Designing a minibinder against the UPF0102 protein BWY73_00736

The site on the bacterial UPF0102 protein BWY73_00736 posed a mixed chemical problem. Across strands, loops and a helical stretch, hydrophobic side chains lay beside charged and polar groups, so a binder had to cover greasy surface without stranding groups that need water or a hydrogen-bond partner.

Target sequence: MAGGRDRQRLGARGEALAADFLRRRGYRILARNYRTRLGELDLVARHGREIVFIEVRTRQGGGFGTPAESVRRLKQSRWRRAAVVFLQQQDWSDRPCRFDFVGVDLSDELAPDIQLLQNLILPEDDFQG

Starting binder, 63 residues: MEEFLLKAFEFVSKISEMIANGDDKDDIEAELAKLREYAVSKNPNIKGMTAKQLYKGFGMLMQ

All structures and outcomes here came from computation, and no affinity was measured. Each candidate carried one or two binder mutations, made on the running best and compared with it.

The first candidate, Glu2→Asp with Gly59→Ser, ranked better and became the running best. Asp2 kept the salt bridge to target Lys75 and touched target Pro123 instead of Val71. In the binder's third helix, Gly59 had only grazed target Arg59 and Phe64; serine hydrogen-bonded to the arginine and packed against the ring. That looked useful, though the pairing left the credit undivided.

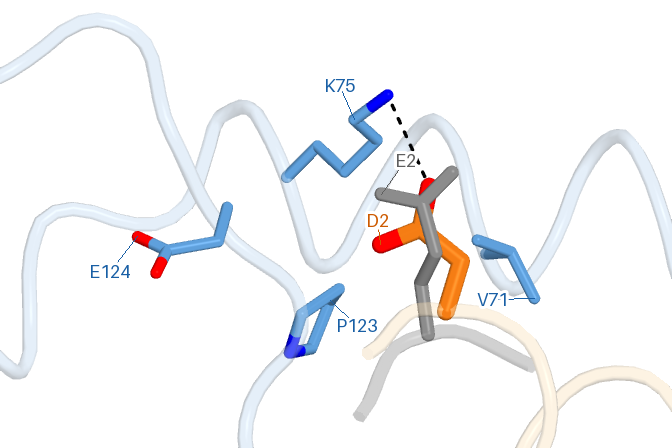
Glu2→Asp is shown near target Val71, Lys75 and Pro123, with the old side chain gray, the new one orange and target residues blue. Dashes in these pictures mark polar contacts in a single prediction; the discussion ignores those that don't recur across predictions.

With Phe9→Tyr and Ser59→Asn, the candidate ranked far worse and had no reliable placement on the target. Phe9, in the binder's first helix, had lain against target Pro67, Ser70, Val71 and Leu74. A hydroxyl might have suited that mostly nonpolar patch poorly, but Asn59 could also have been responsible.

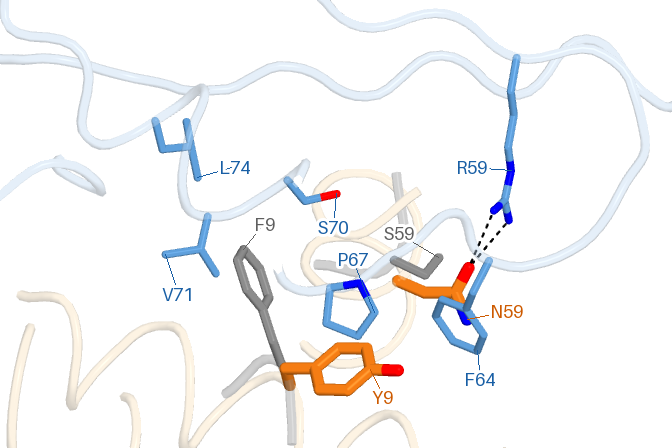
Phe9→Tyr and Ser59→Asn are shown with target Arg59, Phe64, Pro67 and Leu74.

Leu61→Ile was computed to be unfavorable. This third-helix residue kept its backbone hydrogen bond to target Arg57 and its packing on Leu74 and Phe101, but exchanged target Leu120 for Leu117. With size unchanged, the cost perhaps lay in shape, since isoleucine branches closer to the backbone.

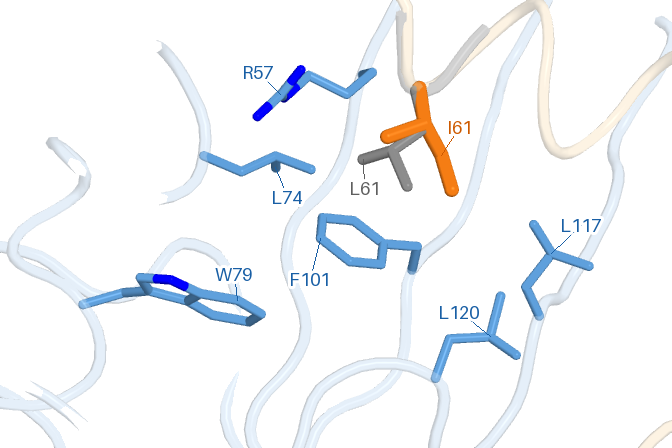
Leu61→Ile is shown among target Arg57, Leu74, Phe101, Leu117 and Leu120.

The modelled interface deteriorated with Met60→Leu. Binder Met60 had stretched across target Arg59, Phe101, Gly103, Val104 and Asp105. Leucine no longer reached Val104, and the salt bridge from binder Lys56 moved from target Asp113 to Asp105. A long, flexible chain seemed to fit these strands better.

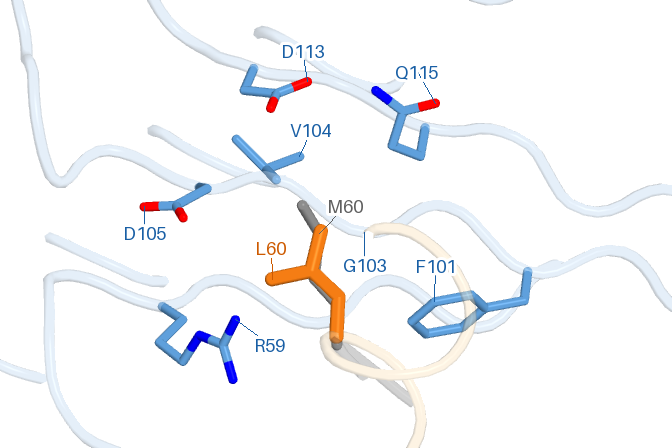
Met60→Leu is shown against target Phe101, Gly103, Val104 and Asp105.

Asn45→Ser with Ser59→Phe ranked about level, so the running best stayed. In the binder's loop, Ser45 still touched target Gln118 but lost the hydrogen bond to Asn119. Phe59 packed on target Arg59 instead of hydrogen-bonding to it, and left Phe64. The new packing may have offset these losses.

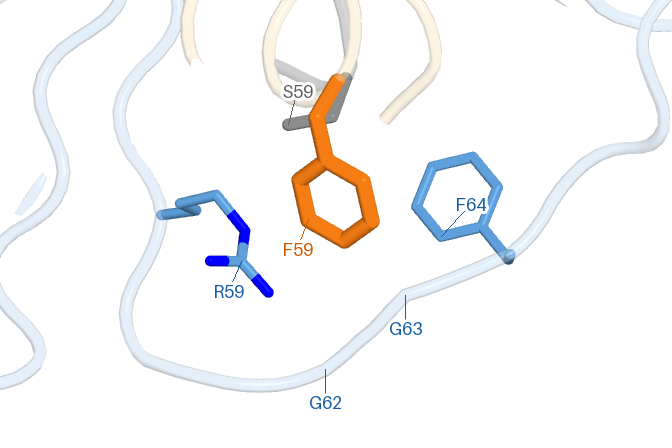
Ser59→Phe is shown beside target Arg59 and Phe64.

The pair Asn43→Ser and Met49→Asn ranked far worse, leaving the binding mode unresolved. In the binder's loop, Asn43 had hydrogen-bonded to the backbone of target Gln118 and Asn119, while Met49 had covered target Leu116 and Leu117. Either a shortened polar reach or an amide against leucines could have been costly.

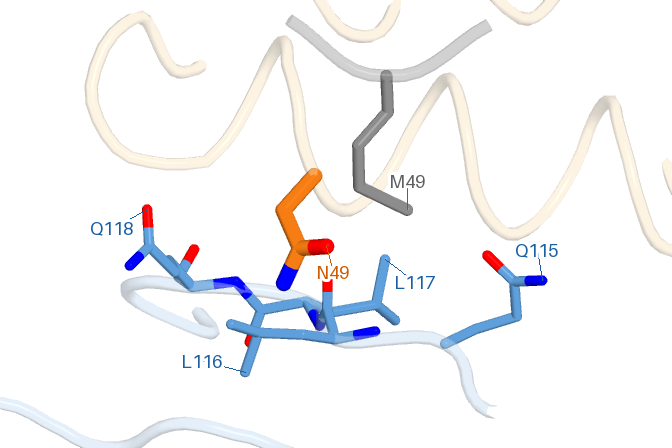
Met49→Asn, laid onto the earlier design's pose, is shown near target Leu116 and Leu117.

Met60→Gly was computed to be strongly unfavorable. Glycine merely brushed target Arg57 and Phe101, and binder Ser59 lost its hydrogen bond to target Arg59. Removing the side chain gave up broad packing and may also have loosened the helix.

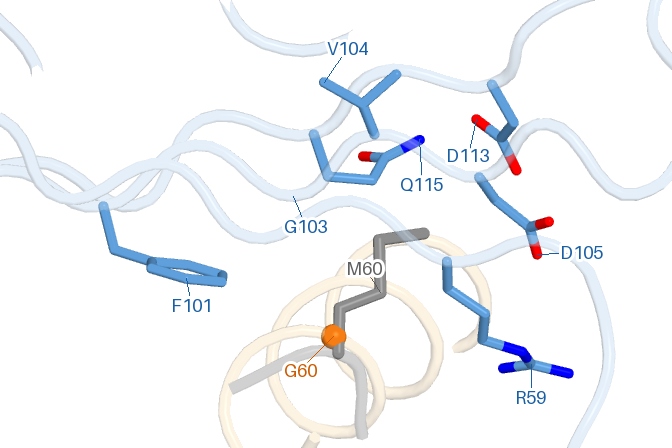
Met60→Gly is shown with target Arg59, Phe101, Gly103 and Val104.

Glu10→Met together with Leu61→Phe ranked worse. Binder position 10 rested on target Pro67 either way. Phe61 retained the leucine's contacts and added packing on target Arg57, Phe99 and Leu122. The wider contact did not explain the decline, and neither mutation was tested alone.

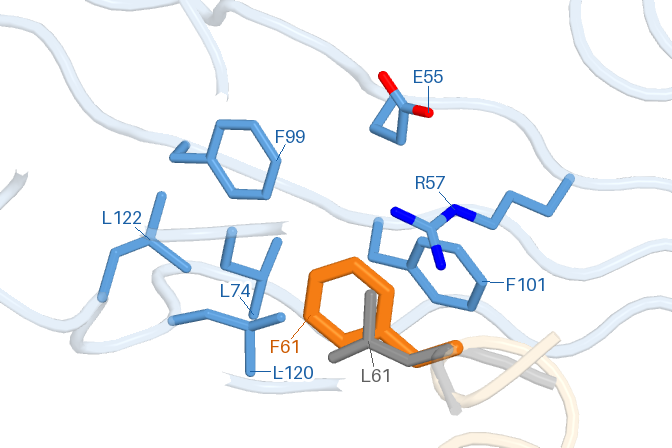
Leu61→Phe is shown among target Arg57, Leu74, Phe99, Phe101 and Leu122.

For Leu5→Tyr with Leu61→Tyr, the modelled interface deteriorated. In the first helix, position 5 moved from target Leu120 to Leu74 and Leu122, hydrogen-bonding to Asp125 and the Leu122 backbone. Tyr61 added hydrogen bonds involving target Arg73 and Leu74. However, binder Phe9 left target Leu74 and binder Ser13 left Pro67, suggesting that the larger rings displaced the first helix.

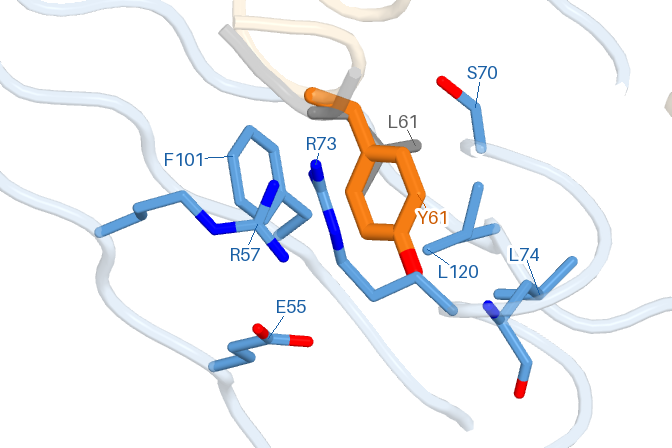
Leu61→Tyr is shown with target Arg57, Arg73, Leu74 and Phe101.

The candidate carrying Met49→Val and Met62→His ranked far worse, and no dependable complex emerged. Binder Met49 had covered the target's Leu116 and Leu117; binder Met62 had packed against Phe64, Pro67 and Ser70. Valine is shorter and histidine more polar and rigid, so either might have spoiled the fit.

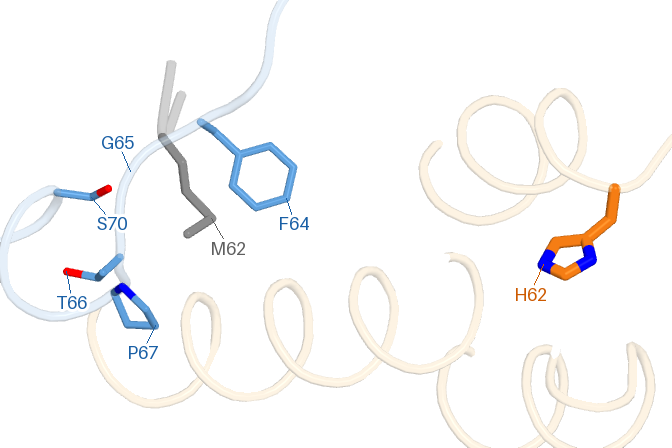
Met62→His, laid onto the earlier design's pose, is shown near target Phe64, Pro67 and Ser70.

Ile46→Phe ranked better and was carried forward. From the binder's loop, isoleucine had scarcely reached target Leu117 and Gln118, whereas the ring packed on Leu117. Neighboring Asn45 switched its hydrogen bond from target Asn119 to Gln118. Fuller coverage of the hydrophobic leucine probably accounted for the gain.

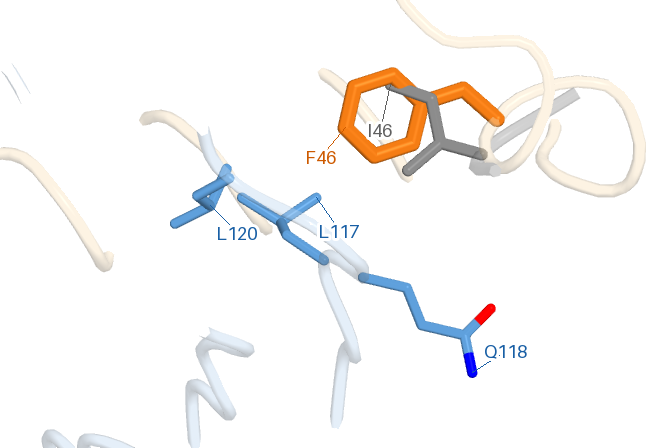
Ile46→Phe is shown beside target Leu117, Gln118 and Leu120.

Leu5→Asp with Asn43→Tyr was strongly unfavorable in the calculation, which found no convincing pose. Binder Leu5 had by then been resting on target Pro123, a poor partner for a carboxylate. Tyr43 removed the amide that had bonded to the backbone of target Gln118 and Asn119. Their effects could not be separated.

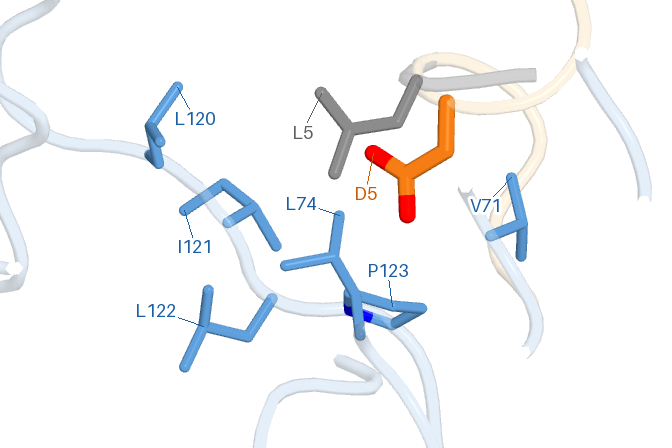
Leu5→Asp, laid onto the earlier design's pose, is shown near target Leu120, Leu122 and Pro123.

Met60→Trp ranked far worse, with the binder's position left uncertain. The methionine had lain across target Phe101, Gly103 and their neighbors, now including Gln115. A rigid indole was probably too bulky there. Alongside leucine and glycine, this suggested a need for both reach and slenderness.

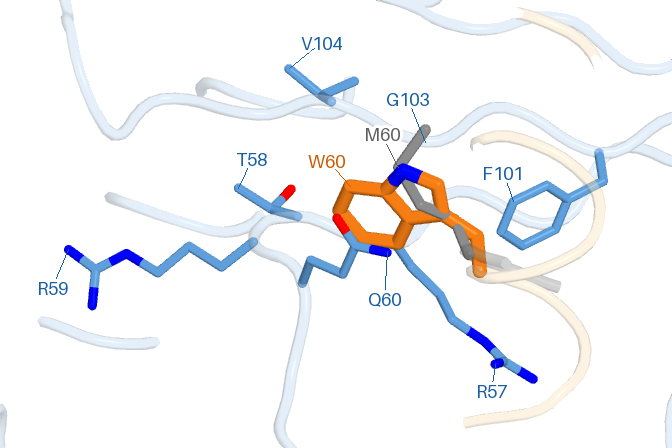
Met60→Trp is shown with target Arg57, Arg59, Phe101 and Gly103.

The modelled interface improved with Asp23→Ser and Lys56→Ser, and both entered the running best. Binder loop position 23 had no lasting target contact before or after. In the third helix, Ser56 replaced lysine's salt bridge to target Asp113 with a hydrogen bond. A short side chain costs less to immobilize, but an indirect contribution from Ser23 remained possible.

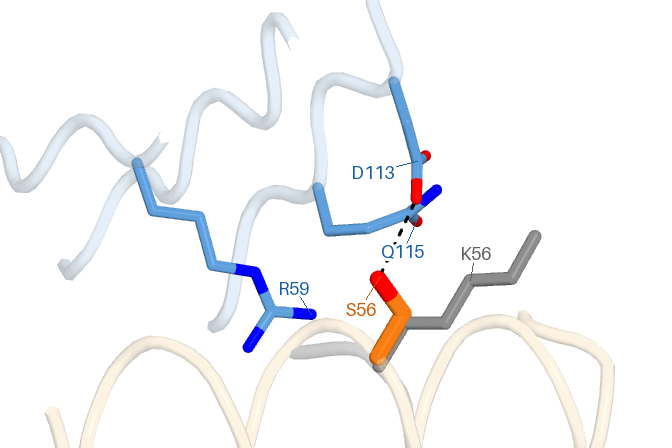
Lys56→Ser is shown near target Asp113 and Gln115.

Gln53→Leu ranked far worse and yielded no trustworthy binding mode. Binder Gln53, in the third helix, had packed against target Gln115. Leucine's branched, nonpolar tip may have suited that polar neighbor poorly, although this lone contact hardly explained so large a drop.

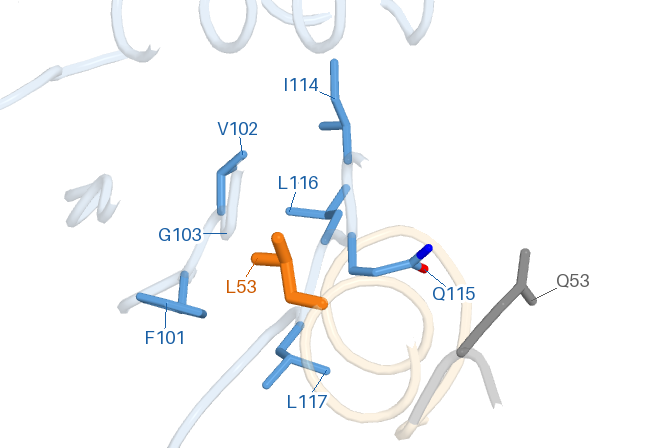
Gln53→Leu, laid onto the earlier design's pose, is shown near target Gln115, Leu116 and Leu117.

Ser59→Gly, a reversion, was computed to be unfavorable. The hydrogen bond to target Arg59 vanished, and contact with Phe64 became marginal. This isolated a benefit of serine over glycine. Since the phenylalanine candidate had held level, the benefit might have come from having a side chain against the arginine, whether bonded or packed.

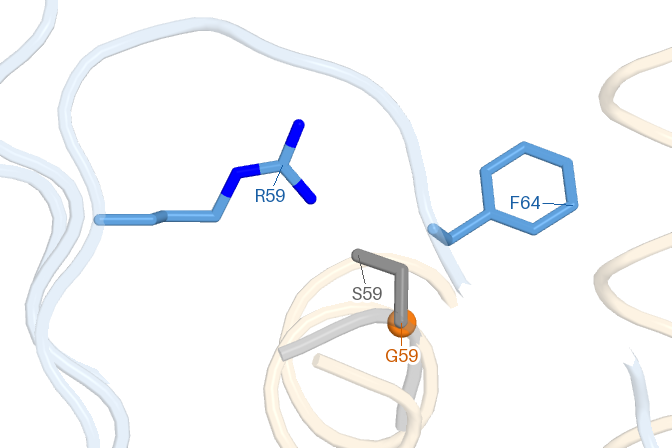
Ser59→Gly is shown beside target Arg59 and Phe64.

Asn45→Leu left the ranking essentially unchanged and was not kept. Both side chains packed against target Gln118, the asparagine no longer making a steady hydrogen bond. This binder loop position appeared to tolerate polar and nonpolar residues alike.

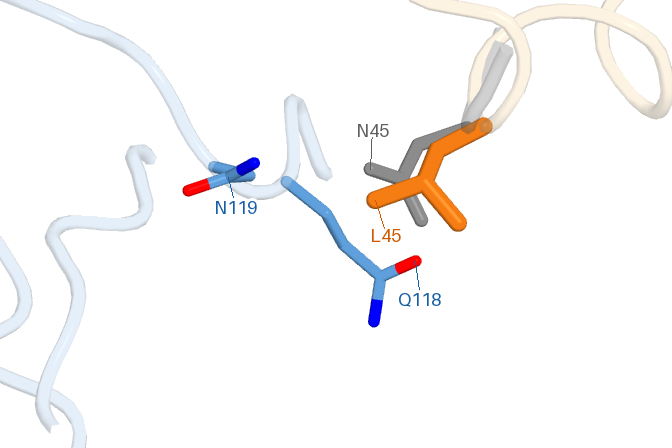
Asn45→Leu is shown with target Gln118 and Asn119.

Glu10→Asp with Val12→Ala ranked worse. In the first helix, Asp10 still touched target Pro67, but Ala12 lost valine's contact with target Phe64. Hydrogen bonds from binder Ser59 to target Arg59 and from binder Met62 to target Gly65 also disappeared. Weaker support of the Phe64 loop was a plausible cause, though aspartate is also a poorer helix former.

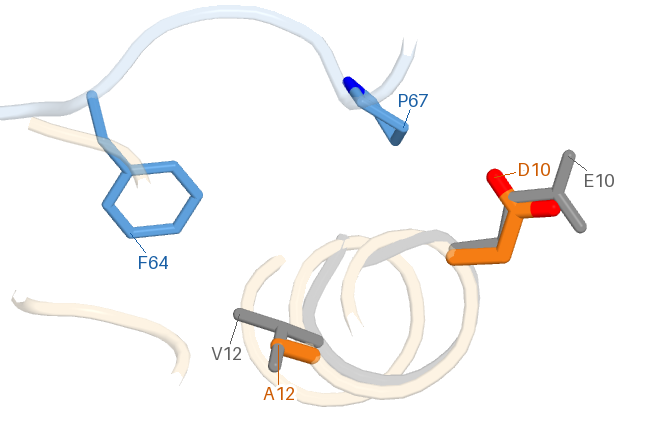
Glu10→Asp and Val12→Ala are shown with target Phe64 and Pro67.

The best design overall carried Glu2→Asp, Asp23→Ser, Ile46→Phe, Lys56→Ser and Gly59→Ser. It ranked far better than the start, and its interface was predicted with confidence.

Final binder: MDEFLLKAFEFVSKISEMIANGSDKDDIEAELAKLREYAVSKNPNFKGMTAKQLYSGFSMLMQ

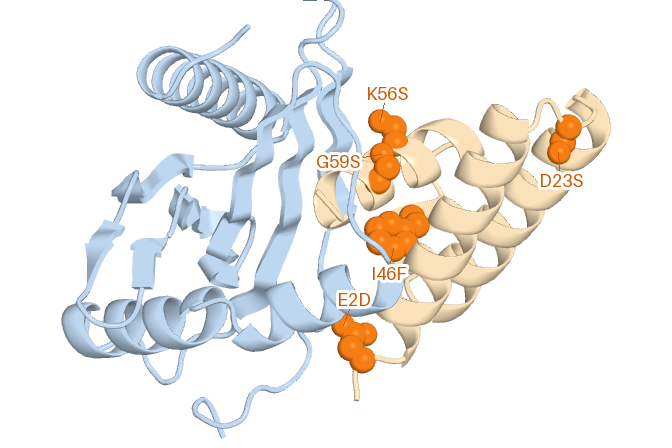
The final complex is shown with the target pale blue, the binder pale orange and side chains that differ from the start as orange spheres.

The predictions favored closely fitted hydrophobic side chains at the heart of the interface: binder Met60 across the strands at target Phe101 and Gly103, Leu61 against target Leu74 and Phe101, and Phe46 on target Leu117. They also favored keeping binder Phe9, Val12 and Met62 on the target surface from Phe64 to Leu74, and Met49 on Leu117, although these were only changed in pairs.

Among polar positions, the predictions favored binder Ser59 over glycine beside target Arg59, and Gln53 against target Gln115. Paired evidence supported binder Ser56 at target Asp113 and Asn43 along the backbone of target Gln118 and Asn119, while position 45 was permissive. The changes to avoid were shortening or enlarging Met60, making Gln53 a leucine, and replacing Leu61 with isoleucine or, less certainly, an aromatic ring, even one that added contacts.